Q: How does a small helical binder grip a surface where oily side chains lie among charged ones, and where covering a polar group means taking away its water? The target is a GIY-YIG domain-containing protein from Spirosomataceae, possibly just one domain of it, and the binder has 68 residues.

Target: MSMKHYVYILYSSSILKYYIGESAFPVERLIEHNEGRRQKAFTKQTSDWQTFLLIECDNRAKALKIEKKIKSMKSTKYIQNLKKYPEMVDKLQLL

Starting binder: MSPEMREILSKLTPRQRRLALNVLHVAAGGELPAPLAEMERNGQLSFGVFKAALLRFGDREERRRAAQ

Predicted structure:
């Protein structure tokens, strides 16, 4: 059985921040973030996290590369464009 | 509604159900939310991987609440 991994981008409207992570289990992970179960996570600041974008990856190695690339851009505009322009996500899959 | 979805819904709190729907809605391309059973019926979600993970998570949450 192939195990897919996901890069997830969360958004909080109460603090106007994005959070980028990866998981094979993005539903469980979102619940954990919102319930404060992720020790030392930036996301414990608030409990109104919503999924902004989800990128399906074939494996963990790809998800880690894409997560690292998105974090390196340090740009909310880049994050917003990933949702607006699906071809940018397609380009990330080539990493 | 599939038996797996009914089981999942019975083991999650209302807030957890909303959060699960948020992820599933985004995974289906950002269309407006619908009941999980309807989304499955319409083919809006590829539930195979998500169903197994959600069943395991529901079991853990039920056990966690029972241990409190």
């Amino acid at each position: 059985m192939s195990m897919k991994h996901y890069v997830y981008i969360l958004y909080s409207s109460s603090i106007l921040k994005y959070y980028i992570g990866e998981s094979a289990f993005p539903v469980e992970r979102l619940i954990e973030h919102n319930e404060g179960r992720r020790q030392k996570a930036f996301t414990k600041q608030t409990s109104d996290w919503q999924t902004f974008l989800l990128i399906e990856c074939d494996n963990r190695a790809k998800a880690l590369k894409i997560e690292k690339k998105i974090k390196s851009m340090k740009s909310t505009k880049y994050i917003q464009n990933l949702k607006k322009y699906p071809e940018m996500v397609d380009k990330l899959q080539l990493l | 509604m599939s038996p797996e979805m009914r089981e999942i819904l019975s083991k999650l709190t209302p807030r957890q159900r909303r959060l699960a729907l948020n992820v599933l809605h985004v995974a289906a391309g950002g269309e407006l939310p619908a009941p999980l059973a309807e989304m499955e019926r319409n083919g809006q979600l590829s539930f195979g991987v998500f169903k197994a993970a959600l069943l395991r998570f529901g079991d853990r949450e039920e056990r966690r609440r029972a241990a409190q």

A: The binder lays its second and third helices against a target helix and the neighbouring strands and loops. Every structure and binding verdict here is computed, not measured. Each variant is compared with the reference, the best design so far.

Q: Does changing the binder's Phe50 to Arg make a better binder than the reference?

A: No, a far poorer one is predicted. Phe50, in the third helix, rests against the target's Tyr6 and Pro26, while the variant finds no reliable pose. A flexible, charged chain probably cannot replace a flat ring there.

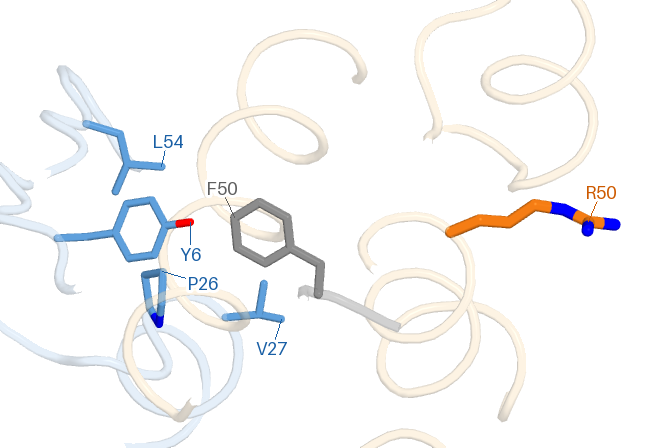
Phe50 to Arg overlaid on the reference pose near target Tyr6 and Pro26, with the old side chain gray, the new one orange and target residues blue. Each close-up shows one of several predicted models, with close polar atoms joined by dashes; the text follows the consensus of the predictions, so the two can differ.

Q: Is Ala53 to Val, on the same helix, worth pursuing?

A: No, it is predicted to bind worse. Ala53 touches the target's Phe25, and with valine the docking becomes uncertain. Valine branches right beside the backbone, which may fit this spot badly.

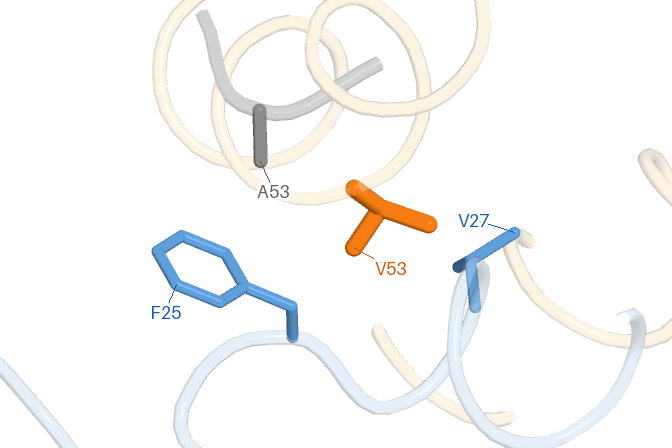
Ala53 to Val overlaid on the reference pose, with target Phe25 and Val27.

Q: Explain what Gln16 to Leu does, in the second helix.

A: It severely impairs predicted binding, leaving no dependable pose. Gln16 lies against the target's Ile31 and hydrogen-bonds to its Glu35. Leucine could supply the oily contact but not the bond.

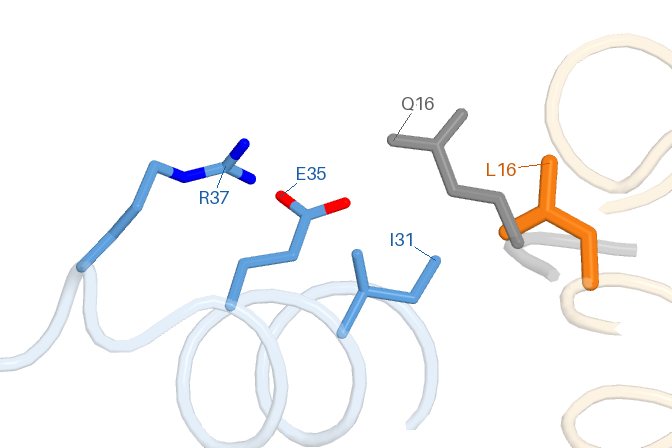
Gln16 to Leu, with target Ile31, Glu35 and Arg37.

Q: Phe57 to Gly: good idea or bad?

A: Bad; predicted affinity drops sharply. Phe57, in the third helix, covers the target's Glu28 and Ile31, and the variant has no settled placement. Glycine removes the ring and probably loosens the helix too.

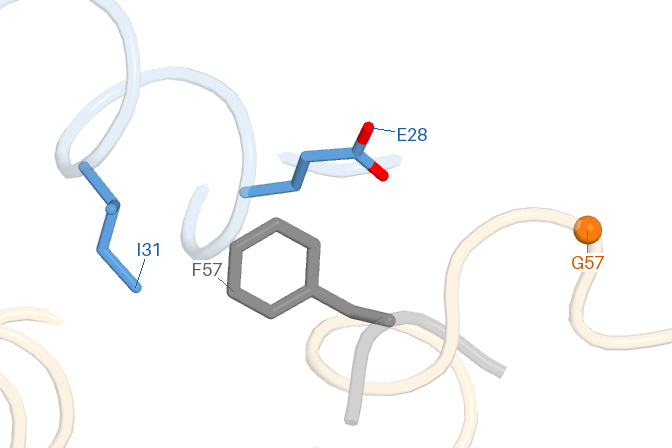
Phe57 to Gly overlaid on the reference pose, with target Glu28 and Ile31.

Q: Before I order Val23 to Leu, how does it compare with the reference?

A: It binds much worse, by prediction. Val23, in the second helix, nestles against the target's Pro26, Val27 and Leu30. Leucine is also hydrophobic yet yields no credible complex, suggesting that shape matters here.

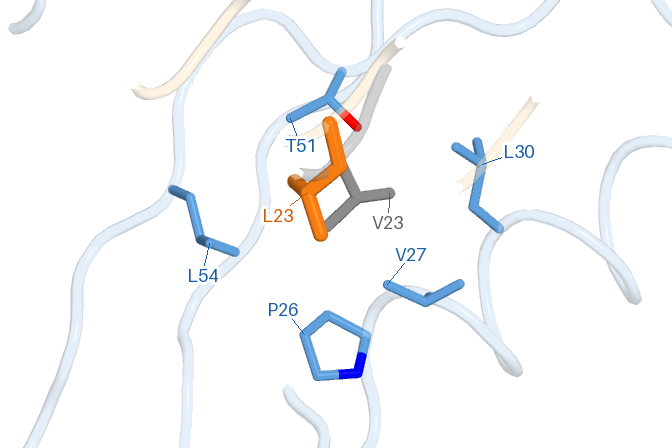
Val23 to Leu, with target Pro26, Val27 and Leu30.

Q: Does Ala53 to Ile improve on the reference?

A: No, it is a far poorer binder in the model, with no trustworthy pose to replace alanine's contact with target Phe25. Isoleucine shares valine's early branch, which strengthens the suspicion about that shape.

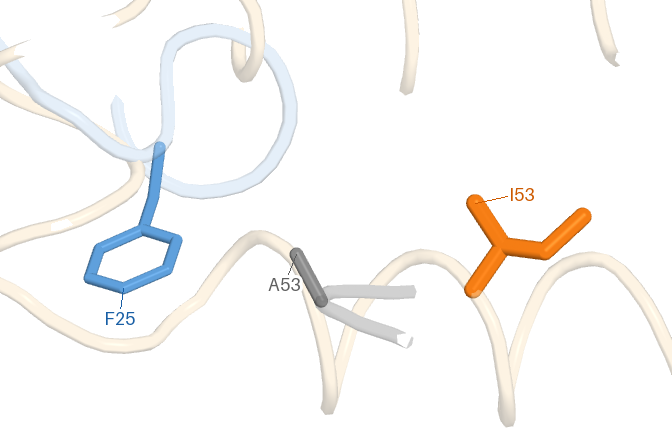
Ala53 to Ile overlaid on the reference pose, with target Phe25.

Q: Is Glu61 to Ile worth following up?

A: No, it is expected to bind far worse. Glu61, in the third helix, forms a salt bridge with the target's Arg37, though it also sits near the target's acidic Glu35. Isoleucine gives no clear pose, so the bridge may outweigh the repulsion.

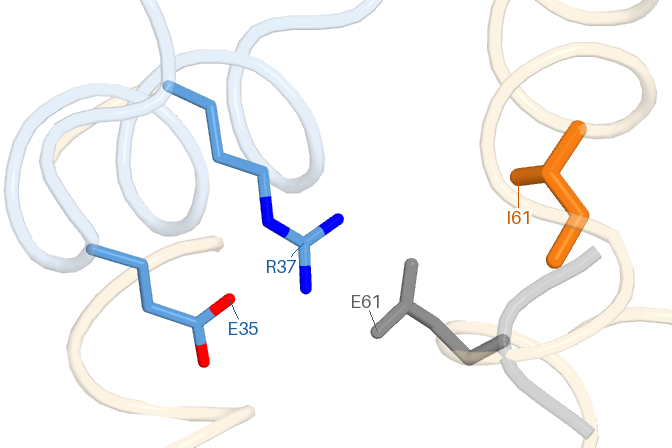
Glu61 to Ile overlaid on the reference pose, with target Glu35 and Arg37.

Q: What does Leu19 to Gly do?

A: It greatly weakens modelled binding and leaves the docking unresolved. Leu19 reaches from the second helix to the target's Leu30, Ile31 and Asn34. Glycine has no side chain to fill that space.

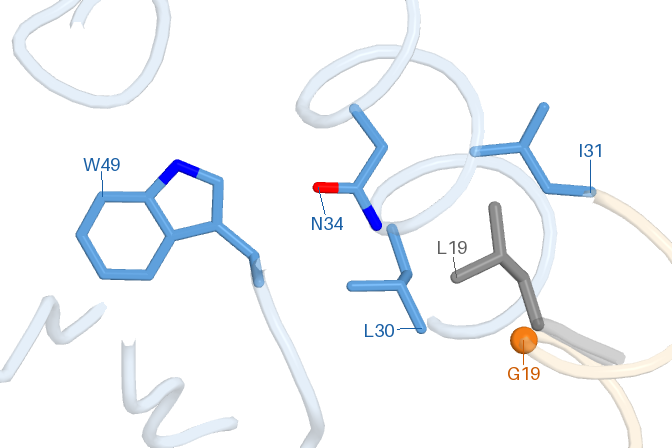
Leu19 to Gly, with target Leu30, Ile31 and Asn34.

Q: Is Val23 to Ala a good idea?

A: No, predicted affinity falls steeply, and no convincing pose emerges. Alanine probably underfills the space by the target's Pro26, Val27 and Leu30. Both a smaller and a larger residue now fare badly there.

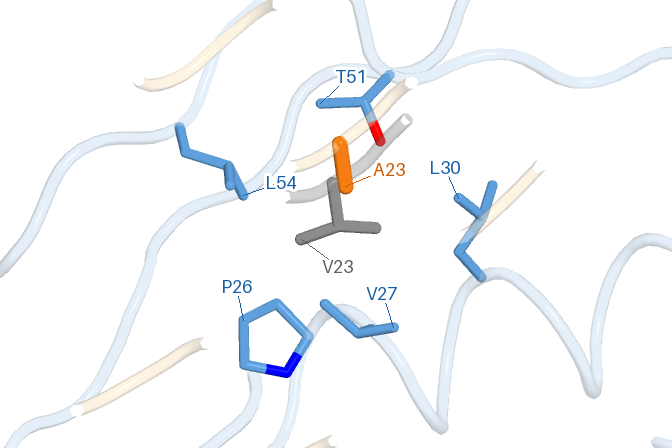
Val23 to Ala, with target Pro26, Val27 and Leu30.

Q: How would Leu19 to Val fare against the reference?

A: Far worse, the prediction says, with no firm placement. Valine stays oily but is shorter, and may not span the target's Leu30, Ile31 and Asn34 as leucine does.

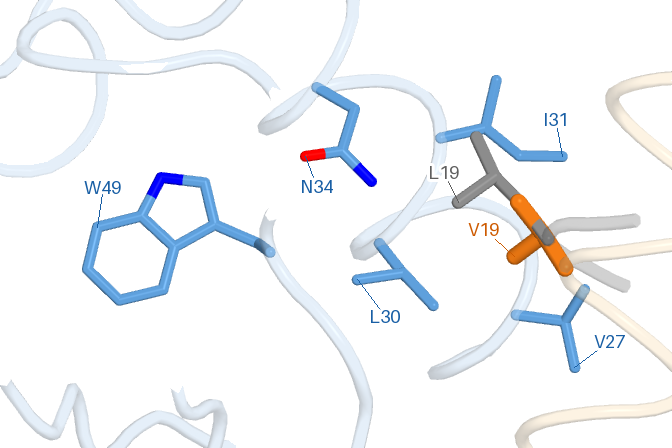
Leu19 to Val, with target Leu30, Ile31 and Asn34.

Q: Is the Gln16 to His version a better binder?

A: No, it is predicted to be much poorer, and its pose is uncertain. Histidine can donate hydrogen bonds, but its rigid ring may be unable to meet the target's Glu35 and Ile31 together as glutamine does.

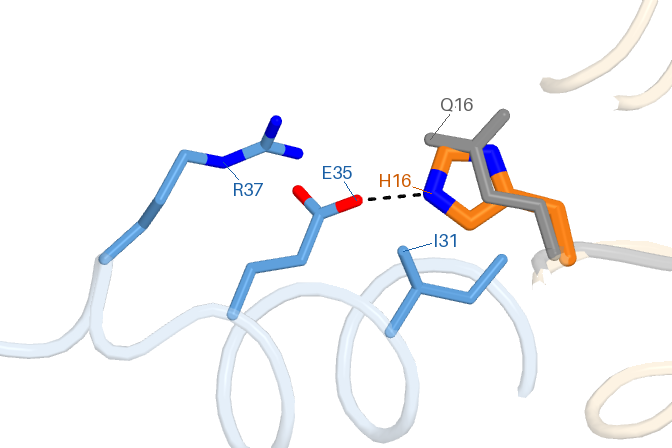
Gln16 to His, with target Ile31, Glu35 and Arg37.

Q: Is Arg64 to Gln, late in the third helix, worth pursuing?

A: No, computed binding is far worse, without a reliable pose. Arg64 lies against the target's Arg37 despite their like charges. Glutamine removes that repulsion, so charge alone does not explain the result; lost packing might.

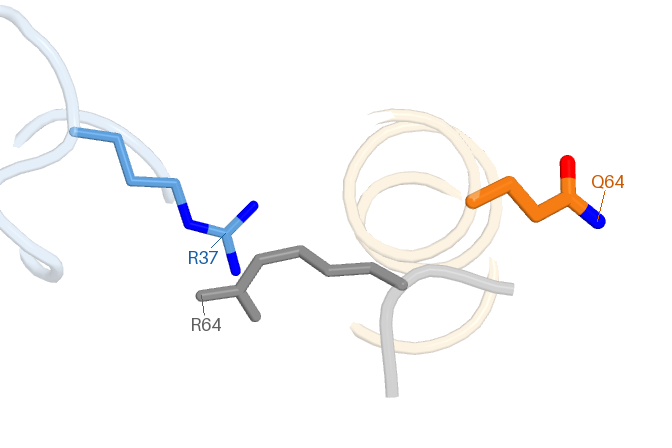
Arg64 to Gln overlaid on the reference pose, with target Arg37.

Q: Explain the effect of Ala20 to Trp.

A: It badly impairs predicted binding. Ala20, in the second helix, only grazes the target's Val27, and the variant has no dependable docking. A light contact need not mean there is room for a large double ring.

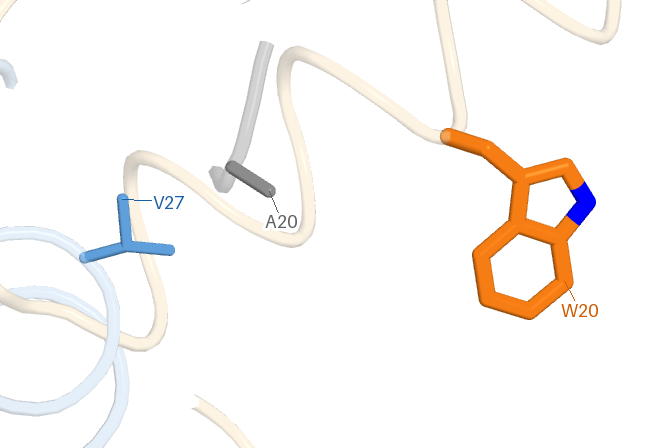
Ala20 to Trp overlaid on the reference pose, with target Val27.

Q: Ala53 to Glu: good idea or bad?

A: Good; predicted affinity rises greatly, and this becomes the reference. Glu53 keeps the contact with the target's Phe25, adds Val27, and hydrogen-bonds to the backbone of Val27 and Glu28. The binder's Arg56 now meets Phe25 too. Backbone NH groups near the start of a helix often lack partners, and a carboxylate suits them. That probably outweighs the nearby negative charge of Glu28, and it is something valine and isoleucine cannot offer.

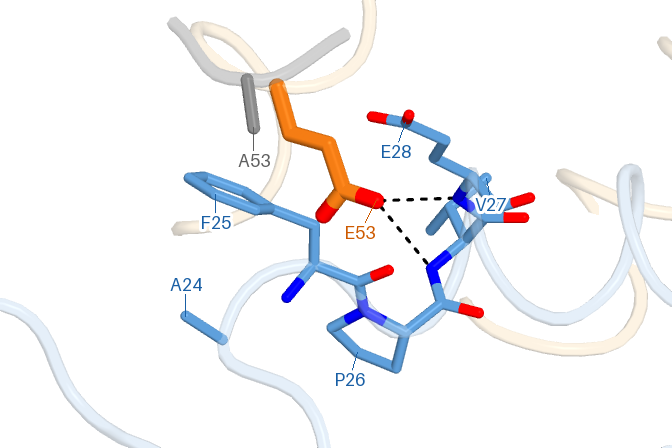
Ala53 to Glu, with target Phe25, Val27 and Glu28.

Q: With Ala66 to Arg added, does the binder hold the target more tightly or less?

A: Neither; binding is predicted to be about the same, so the substitution is not kept. Near the binder's end, neither residue touches the target consistently. The contact between binder Arg56 and target Phe25 disappears, at no evident cost.

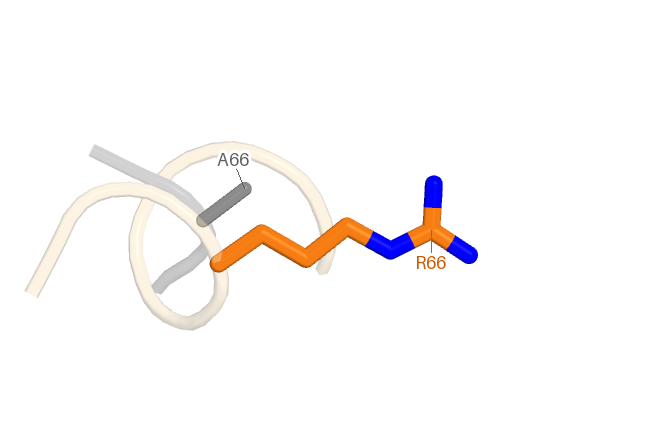
Ala66 to Arg, with no target residue close enough to draw.

Q: Does Glu61 to Ser beat the reference?

A: No, it is a far poorer binder by prediction. Serine loses the salt bridge to the target's Arg37 and makes no lasting contact. As with isoleucine, relieving the repulsion from target Glu35 apparently does not compensate.

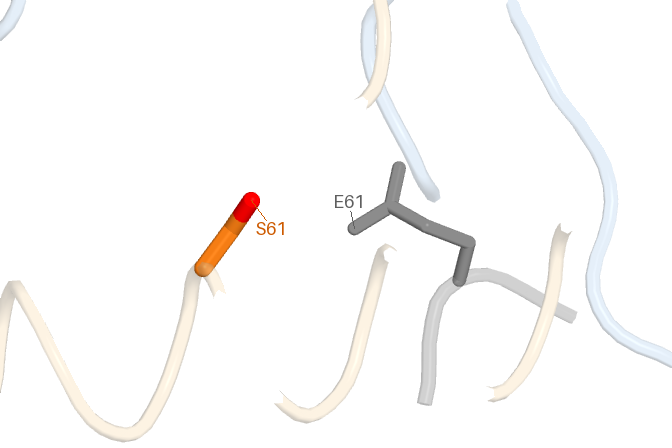
Glu61 to Ser, with the reference binder overlaid on the new pose and no target residue close enough to draw.

Q: Is Gly43 to Ala, in the third helix, worth pursuing?

A: Yes, it is predicted to bind far better, and it becomes the reference, retaining Glu53. Neither residue at 43 has a steady target contact, but the interface shifts. The binder's loop residue Leu32 gains the target's Gln50, and Glu53 is no longer close to the charge of target Glu28. The binder's Asn22 and Val26 lose packing against target Thr51 and Leu53, respectively. These changes do not clearly explain the gain; alanine may steady the helix, as it often does in place of glycine.

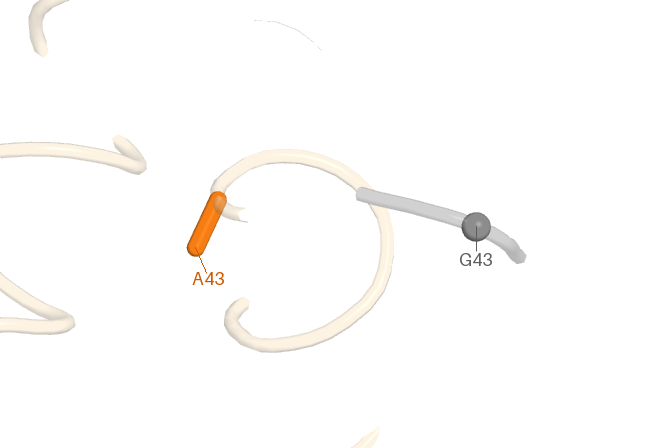
Gly43 to Ala, with the previous binder overlaid on the new pose and no target residue close enough to draw.

Q: What does Arg60 to Glu do?

A: It leaves predicted binding essentially unchanged, and the reference keeps arginine. On the third helix, a salt bridge with the target's Glu28 becomes a pairing of like charges. The contacts do not explain this tolerance, though water may screen the pair.

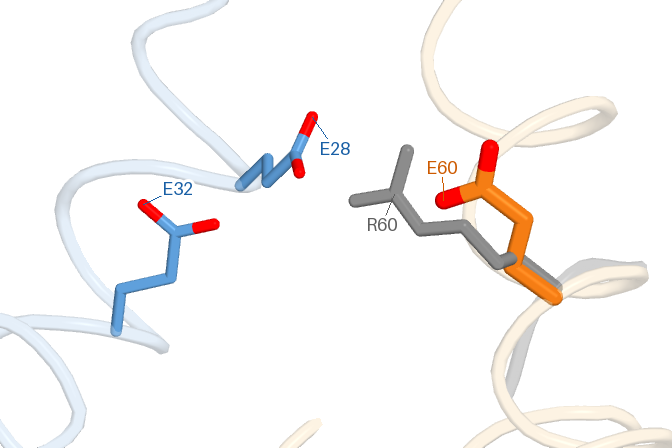
Arg60 to Glu, with target Glu28 and Glu32.

Q: Val23 to Tyr: good idea or bad?

A: Bad; modelled affinity drops a long way. Tyrosine keeps the target's Pro26, Val27 and Leu30 and also reaches its Thr51 and Leu54, while binder Glu31 gains a salt bridge with target Lys83. However, the binder's Leu19 and Asn22 both lose target Leu30, and Asn22 loses target Gln50. The ring seems to wedge its neighbours away.

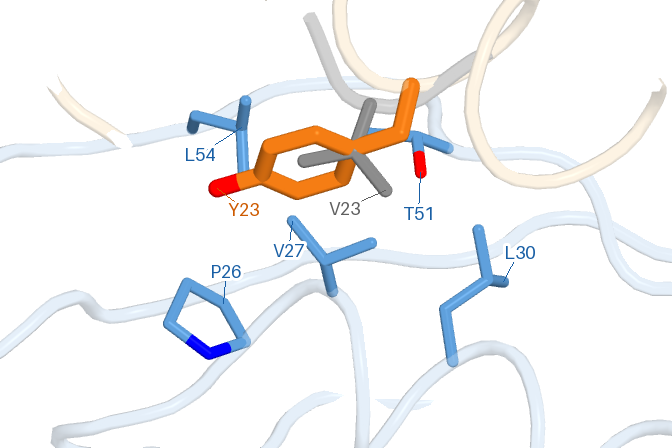
Val23 to Tyr, with target Pro26, Val27, Leu30, Thr51 and Leu54.

Q: Which design comes out best overall?

A: The one combining Ala53 to Glu with Gly43 to Ala. It is predicted to bind far better than the start, with a confidently modelled interface.

Final binder: MSPEMREILSKLTPRQRRLALNVLHVAAGGELPAPLAEMERNAQLSFGVFKAELLRFGDREERRRAAQ

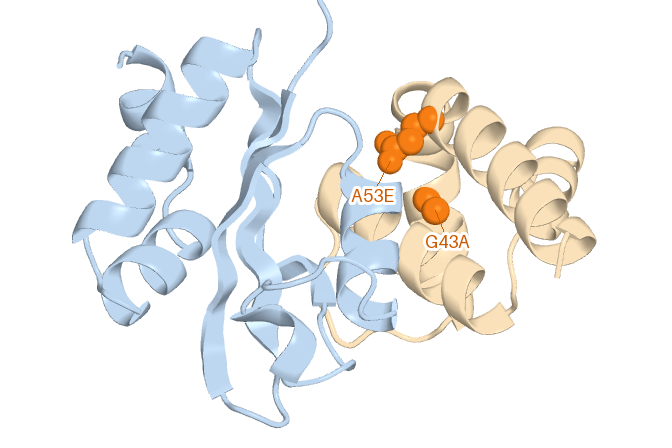
The final complex, with the target pale blue, the binder pale orange, and the side chains of Ala43 and Glu53 as orange spheres.

Q: What does this target want from a binder?

A: The predictions favor closely fitted hydrophobic side chains over the target's Pro26, Val27, Leu30 and Ile31: leucine at binder position 19, valine at 23, and phenylalanine at 50 and 57, with small alanine at 20.

Around them, they favor specific polar partners: Glu53 for the backbone of target Val27 and Glu28, Gln16 for target Glu35, and Glu61 with Arg64 beside target Arg37. The binder's Arg15 and Asn22 also hydrogen-bond to the target's backbone, though no variant tests them. Away from the interface, alanine is preferred to glycine at 43. Positions 60 and 66 tolerate the changes tried.

The predictions disfavor resizing residue 23, shortening 19, removing either ring, adding bulk at 20, placing valine or isoleucine at 53, and giving up the polar contacts at 16 or 61. Most of those variants lack a reliable pose, so the reasons remain inferences.